Designing a minibinder for an anaerobic ribonucleotide reductase activating protein

A tyrosine on a target loop stood out at this site, with several side chains of the binder's second helix gathered around it. The target was the anaerobic ribonucleoside-triphosphate reductase activating protein from Eubacteriales, and the binder had 72 residues. All structures and binding outcomes were computed, and none was checked by experiment.

Target sequence: MININYSDLRKYDTSNGSGIGTSLFCSGCKFNCPFCFNKEAQDFNYKEPFTKEVEDRLISYAKDVHVNHVSLLGGEVFQQDLDIILNLVKRIKNEVNKPIYIWTGFLWSELMKDSKKIEILKYVDVVTDGRFEQDKKDLNLKFKGSSNQVTIDVQRSISVGKVVKFNWK

Starting binder: QSLFEKLMKNDEKRKEVEELLEIMKELKAQQKKSEHHHHYHGPHPSYYRKANEEVFAKLKVRIINILIEVLQ

Folding the sequences together gives this model.
Amino acid sequence: MININYSDLRKYDTSNGSGIGTSLFCSGCKFNCPFCFNKEAQDFNYKEPFTKEVEDRLISYAKDVHVNHVSLLGGEVFQQDLDIILNLVKRIKNEVNKPIYIWTGFLWSELMKDSKKIEILKYVDVVTDGRFEQDKKDLNLKFKGSSNQVTIDVQRSISVGKVVKFNWK
Amino acid sequence: QSLFEKLMKNDEKRKEVEELLEIMKELKAQQKKSEHHHHYHGPHPSYYRKANEEVFAKLKVRIINILIEVLQ
């Protein structure tokens, strides 16, 4: 089994989704963006292995009555071992039953061409797609860094067959 | 009689206030950590302060409302 690594697991996080969420920051990204916010996260071996104990701790954190969602980001979630990610989102849905948010450097159109990524997205509520672009940086954007990124209501978008935008709060 | 004494007699409300205060303490510590960390793949780091302020305001209102409930 190929392990994945993570750089941070935050029980209470206000910066990655409206309200308070539990956030997992995975390690590793192949996009090699020149203006990436977190260059260290590009290394798939950065920091700690994502063990069953860490997964159990994530689930325990997410069950806290004050946590309203689970956010997955950091490096690139869709470049990890996708079976591990699929198992994780299924477990969050089944055991915690709170919204799941993902940030990805892939575009929605690219995600919709990959059956395994689509399978994962069936458990996900919101995706913010697209890579950070320095020339489109806008500090007033909610939970994204540049105006090319789109915040997407995943289940509605799958259902109607086109991008349906999600509005925070 | 006093707000403190009434709160100490209501285990459920007291525990809720203690939990909310601990969450605020952890968020303040996390905000300081985030301001010193490298940027993560996700929202721009400058957004962290604004998001925390909004949540802090809501938590303070919830604590105040619990204390009002205890006084009644």

Below, mutated residues belong to the binder and their contact partners to the target.

Step 1. Lysine went in place of loop residue Tyr40, which had grazed Phe37 and Gly74, and glutamate in place of Ala51, which had brushed Thr14 from the third helix. We would expect binding on par with the starting design's. Lys40 lay against Cys29 and Cys36 and made a backbone hydrogen bond with Gly74, while Glu51 reached Phe143. Neither mutation was kept.

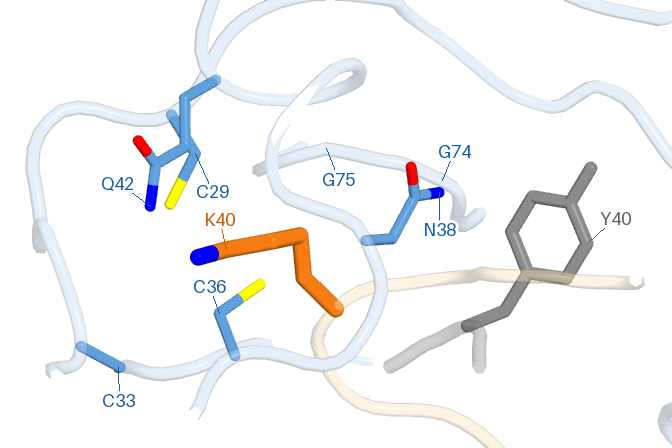
Lysine in place of Tyr40 near Cys29, Cys36 and Gly74, with the old binder laid onto the new pose (old side chain gray, new orange, target blue). In every panel, a dashed line is a polar contact in that particular model; the text goes by what most predictions agree on, which may be fewer bonds.

Step 2. Phenylalanine went in place of loop residue His44, which had rested on Leu139, and aspartate in place of Glu54, which had no steady partner. In the prediction, this binder matched the starting design. Phe44 spread across Phe37, Phe132, Lys137, Leu139 and Gly145, while Asp54 stayed unengaged. Extra hydrophobic contact here apparently counted for little, and both were dropped.

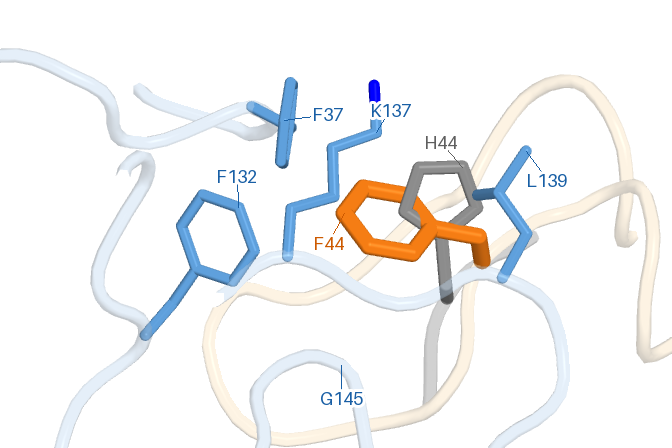
Phenylalanine in place of His44, with the target's Phe37, Phe132 and Leu139.

Step 3. Aspartate was tried in place of Glu19, which had skimmed His66 from the second helix, and serine in place of His44, Leu139's neighbour. Predicted binding held, and the pair was set aside. Asp19 settled against His66, while Ser44 hardly reached Leu139, suggesting that position 44 needed no ring.

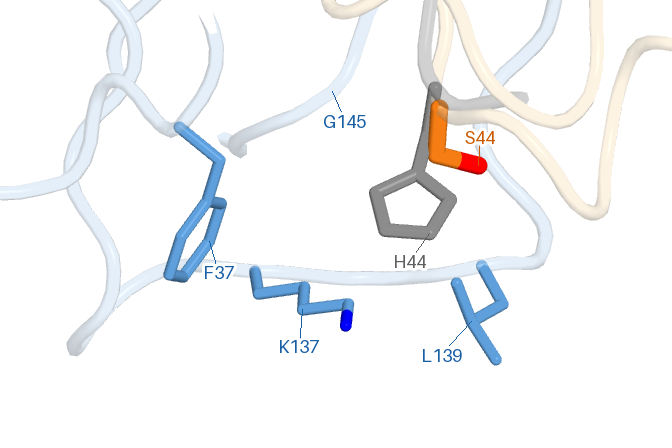
Serine in place of His44, with the target's Lys137 and Leu139.

Step 4. Threonine went in place of Glu26, which had leaned on Tyr12, and serine in place of Gln30, which had touched Arg10 and hydrogen-bonded to Tyr12's backbone. The computed result was parity, so neither stayed. Both shorter side chains preserved their Tyr12 interactions, which perhaps sufficed, although Ser30 lost Arg10.

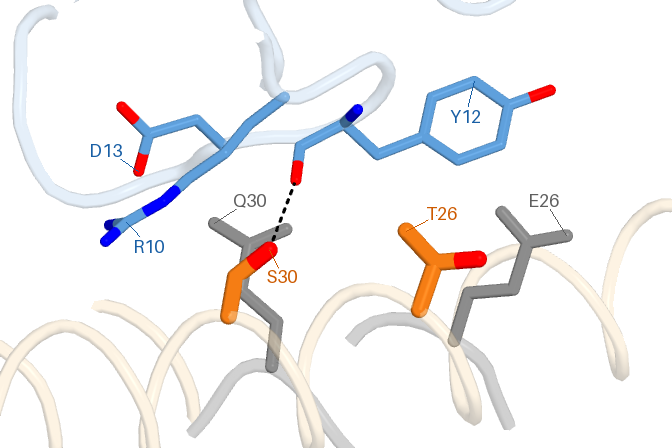
Serine in place of Gln30 and threonine in place of Glu26, beside the target's Arg10 and Tyr12.

Step 5. Tryptophan went in place of loop residue Gly42, which had no steady contact, and lysine in place of Val55, which had nestled against Thr14, Gly19 and Ile20. We would expect weaker binding than the starting design's, and both were discarded. No reliable pose emerged. Tryptophan may have crowded the loop, or lysine may have brought charge into a largely nonpolar contact.

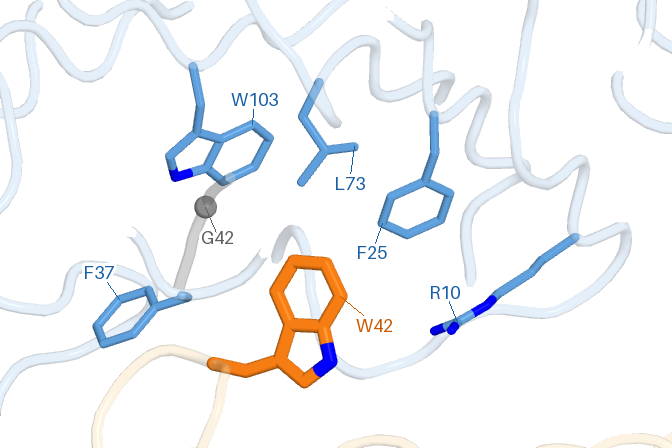
Tryptophan in place of Gly42, laid onto the earlier design's pose, with the target's Phe37, Leu73 and Trp103.

Step 6. Tyrosine was put in place of Glu19, at the edge of His66, and leucine in place of Glu26, against Tyr12. The modelled binder underperformed the starting design and was abandoned. Its placement was too uncertain for contacts to explain the loss or single out either mutation.

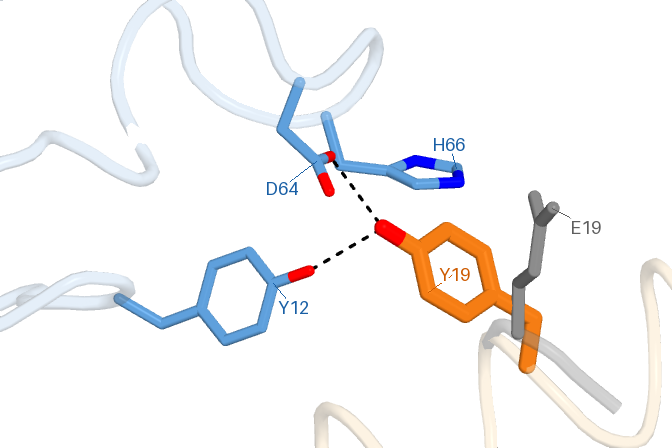
Tyrosine in place of Glu19, with the target's Tyr12, Asp64 and His66.

Step 7. Leucine went in place of Phe4, which had no steady partner in the target, and glutamine in place of loop residue His41, which had lightly touched Gly75, Glu76 and Trp103 through Gly105. Predicted binding was essentially unchanged, and neither was retained. Leu4 remained unengaged. Gln41 lay on Trp103 and Thr104 and formed a backbone hydrogen bond with Gly74, which required no particular side chain.

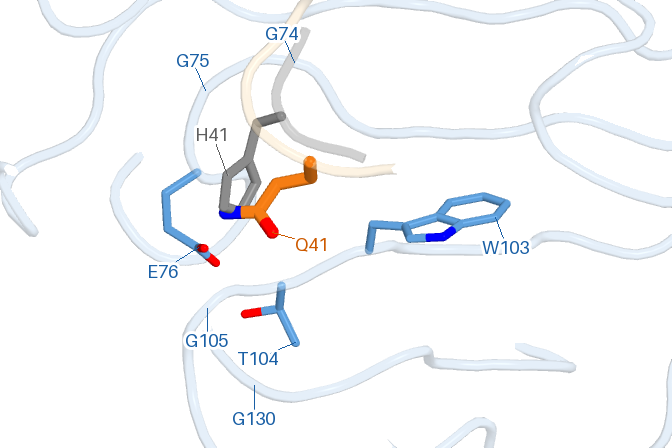
Glutamine in place of His41, with the target's Gly74, Trp103 and Thr104.

Step 8. Valine went in place of Tyr47, which had covered Lys142 and Phe143, and asparagine in place of Ala51, near Thr14. The prediction was a tie with the starting design, which stood. Asn51 touched Phe143 and hydrogen-bonded to the backbones of Thr14, Gly17 and Gly19, possibly offsetting Val47's looser fit.

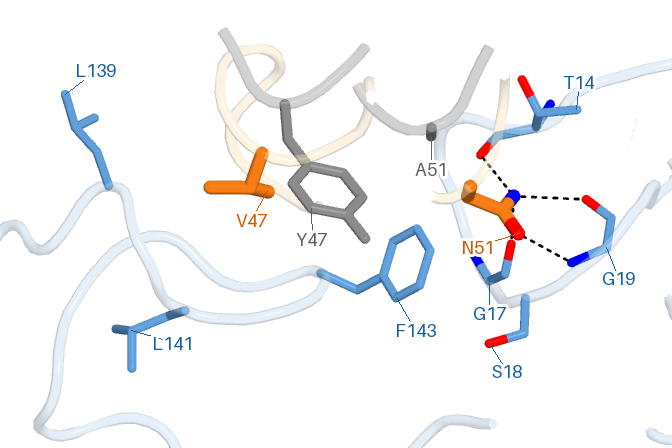
Asparagine in place of Ala51 and valine in place of Tyr47, with the target's Thr14, Gly17, Gly19 and Phe143.

Step 9. Methionine went in place of Glu26, on Tyr12, and isoleucine in place of loop residue Pro43, on Phe143. We would expect about the same binding, and neither was adopted. Met26 kept Tyr12, so that contact apparently needed no charge. Ile43 reached Trp103 as well as Phe143, aromatic partners suited to a nonpolar side chain.

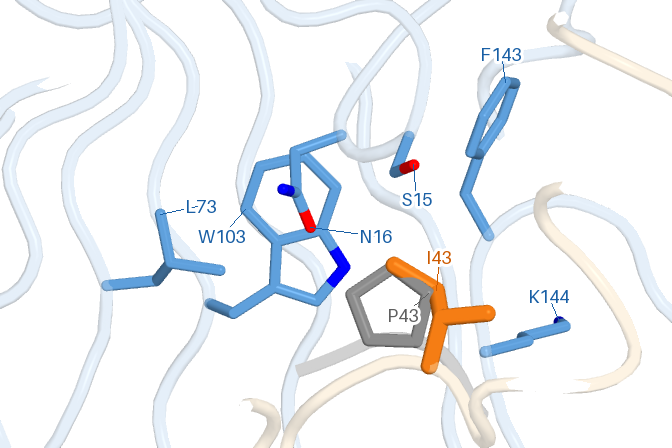
Isoleucine in place of Pro43, with the target's Trp103 and Phe143.

Step 10. Glutamine went in place of Glu19, beside His66, and aspartate in place of His44, on Leu139. The binder appeared in the model to equal the starting design, which remained the best design so far. Gln19 hydrogen-bonded to Tyr12 and Asp64, and Asp44 formed a salt bridge with Lys137. Such bonds may barely repay the cost of displacing water.

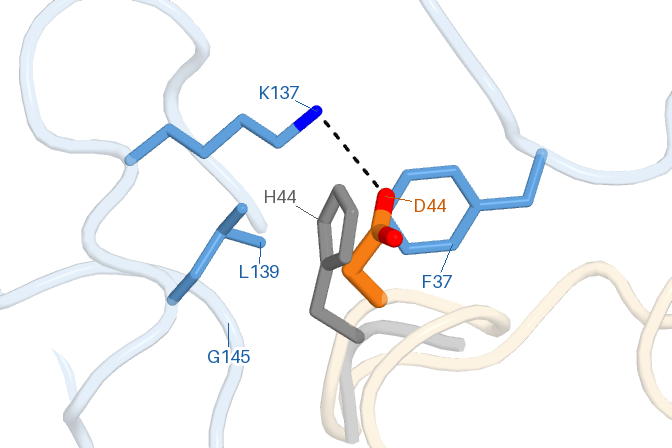
Aspartate in place of His44, with the target's Lys137 and Leu139.

Step 11. Threonine went in place of Leu27, which had touched Tyr12 and Thr14, and phenylalanine in place of Asn52, which had hydrogen-bonded to Thr14. Predicted binding improved, and both were carried forward. Thr27 kept both partners, while Phe52 only brushed Thr14. Elsewhere, the binder's His41 gained Cys29, Phe31 and Glu76, but Gln30 lost its Tyr12 hydrogen bond and His44 left Leu139. The local contacts did not explain the gain; the binder may have shifted.

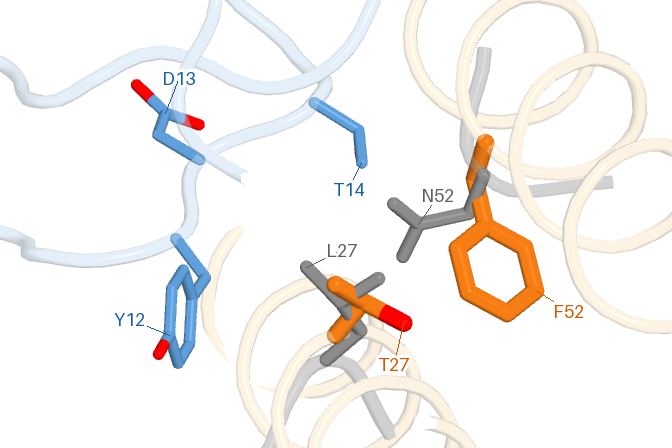
Threonine in place of Leu27 and phenylalanine in place of Asn52, with the target's Tyr12 and Thr14.

Step 12. Asparagine went in place of Gln30, on Arg10, and serine in place of Tyr40, which by now touched Phe25 and Gly74 and hydrogen-bonded to Asn38. The computed result was a gain over the best design so far, and both were kept. Asn30 held Arg10 and restored the hydrogen bond to Tyr12's backbone. Ser40 made only light contacts but may have freed room, since the binder's His39 now met Gly74. Either mutation could have been responsible.

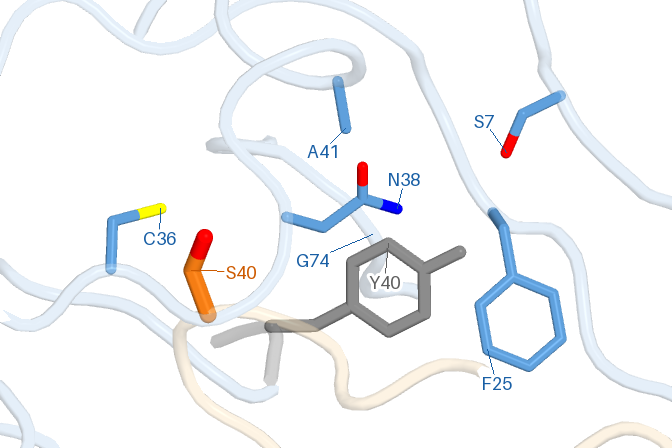
Serine in place of Tyr40, with the target's Phe25, Cys36, Asn38 and Gly74.

Step 13. Glutamine went in place of His41, then hydrogen-bonded to Glu76 and touching Phe31 and Trp103 through Gly105, and alanine in place of Tyr47, on Lys142 and Phe143. We would expect binding level with the best design so far, so neither stayed. Gln41 made hydrogen bonds to the backbones of Gly74 and Gly105. Ala47 scarcely reached the target, again suggesting that the tyrosine was replaceable.

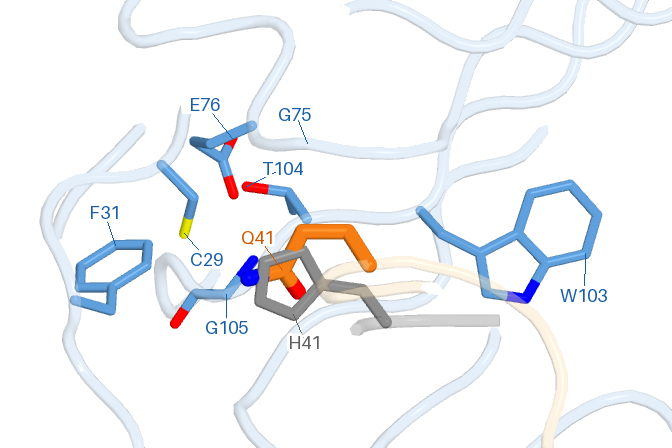
Glutamine in place of His41, with the target's Glu76, Trp103 and Gly105.

Step 14. Phenylalanine went in place of His39, which had touched Phe25 and Gly74, and arginine in place of His41, Glu76's partner. In the prediction, this binder outbound the best design so far by a wide margin, and both were kept. Phe39 lay against Leu73, Gly74 and Trp103. Arg41 formed a salt bridge with Glu76 and hydrogen bonds involving Gly75 and Gln149, while the binder's Ser40 bonded to the backbones of Phe37 and Asn38. Hydrophobic burial and charge pairing plausibly anchored the loop, though their shares could not be separated.

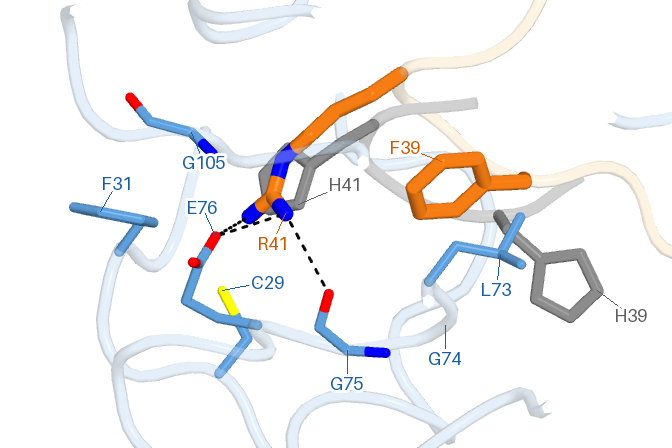
Arginine in place of His41 and phenylalanine in place of His39, with the target's Leu73, Gly74, Gly75 and Glu76.

Step 15. Glycine went in place of Pro43, which had rested on Phe143 and Lys144, and histidine in place of Tyr47, on Lys142 and Phe143. Predicted binding worsened, and both were rejected. His47 kept its partners, but Gly43 made only glancing contact, and the binder's Phe39 lost Leu73, Gly74 and Trp103. Since isoleucine had been tolerated at 43, glycine's flexibility or missing side chain may have unsettled the loop.

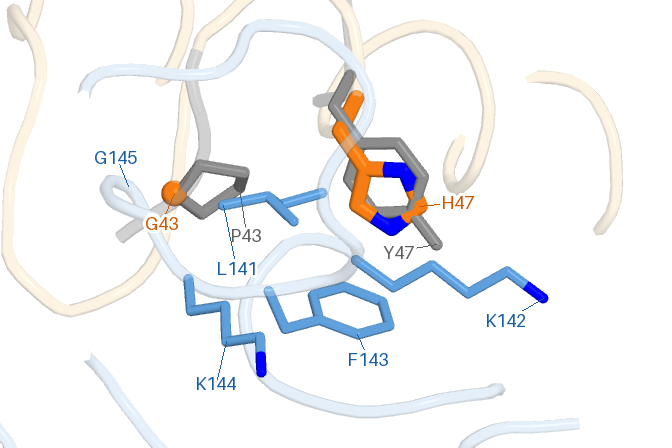
Histidine in place of Tyr47 and glycine in place of Pro43, with the target's Lys142, Phe143 and Lys144.

The best design overall came from step 14 and carried Thr27, Asn30, Phe39, Ser40, Arg41 and Phe52. Its interface was confidently modelled, and its predicted binding far exceeded the starting design's.

Final binder: QSLFEKLMKNDEKRKEVEELLEIMKETKANQKKSEHHHFSRGPHPSYYRKAFEEVFAKLKVRIINILIEVLQ

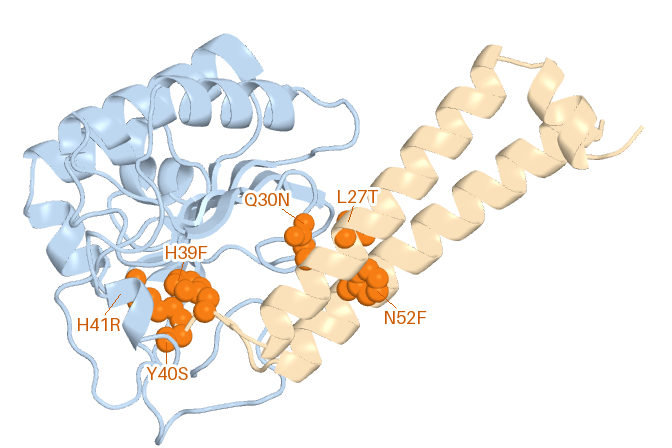
The final complex, with the target pale blue, the binder pale orange and the changed side chains as orange spheres.

The predictions favored a well-anchored binder loop: an aromatic residue at 39 against the target's Leu73 and Trp103, a small polar one at 40, arginine at 41 facing Glu76, and a nonpolar one at 43 on Phe143. On the helices, they favored Ile23 and Thr27 around the target's Tyr12, a short amide at 30 for its backbone, and nonpolar Val55 against Ile20. Phe52 came with a gain but no clear role, while positions 44 and 47 accepted varied side chains. The combinations to avoid were Trp42 with Lys55, Tyr19 with Leu26, and Gly43 with His47. Because mutations came in pairs, each single-residue preference remained an inference.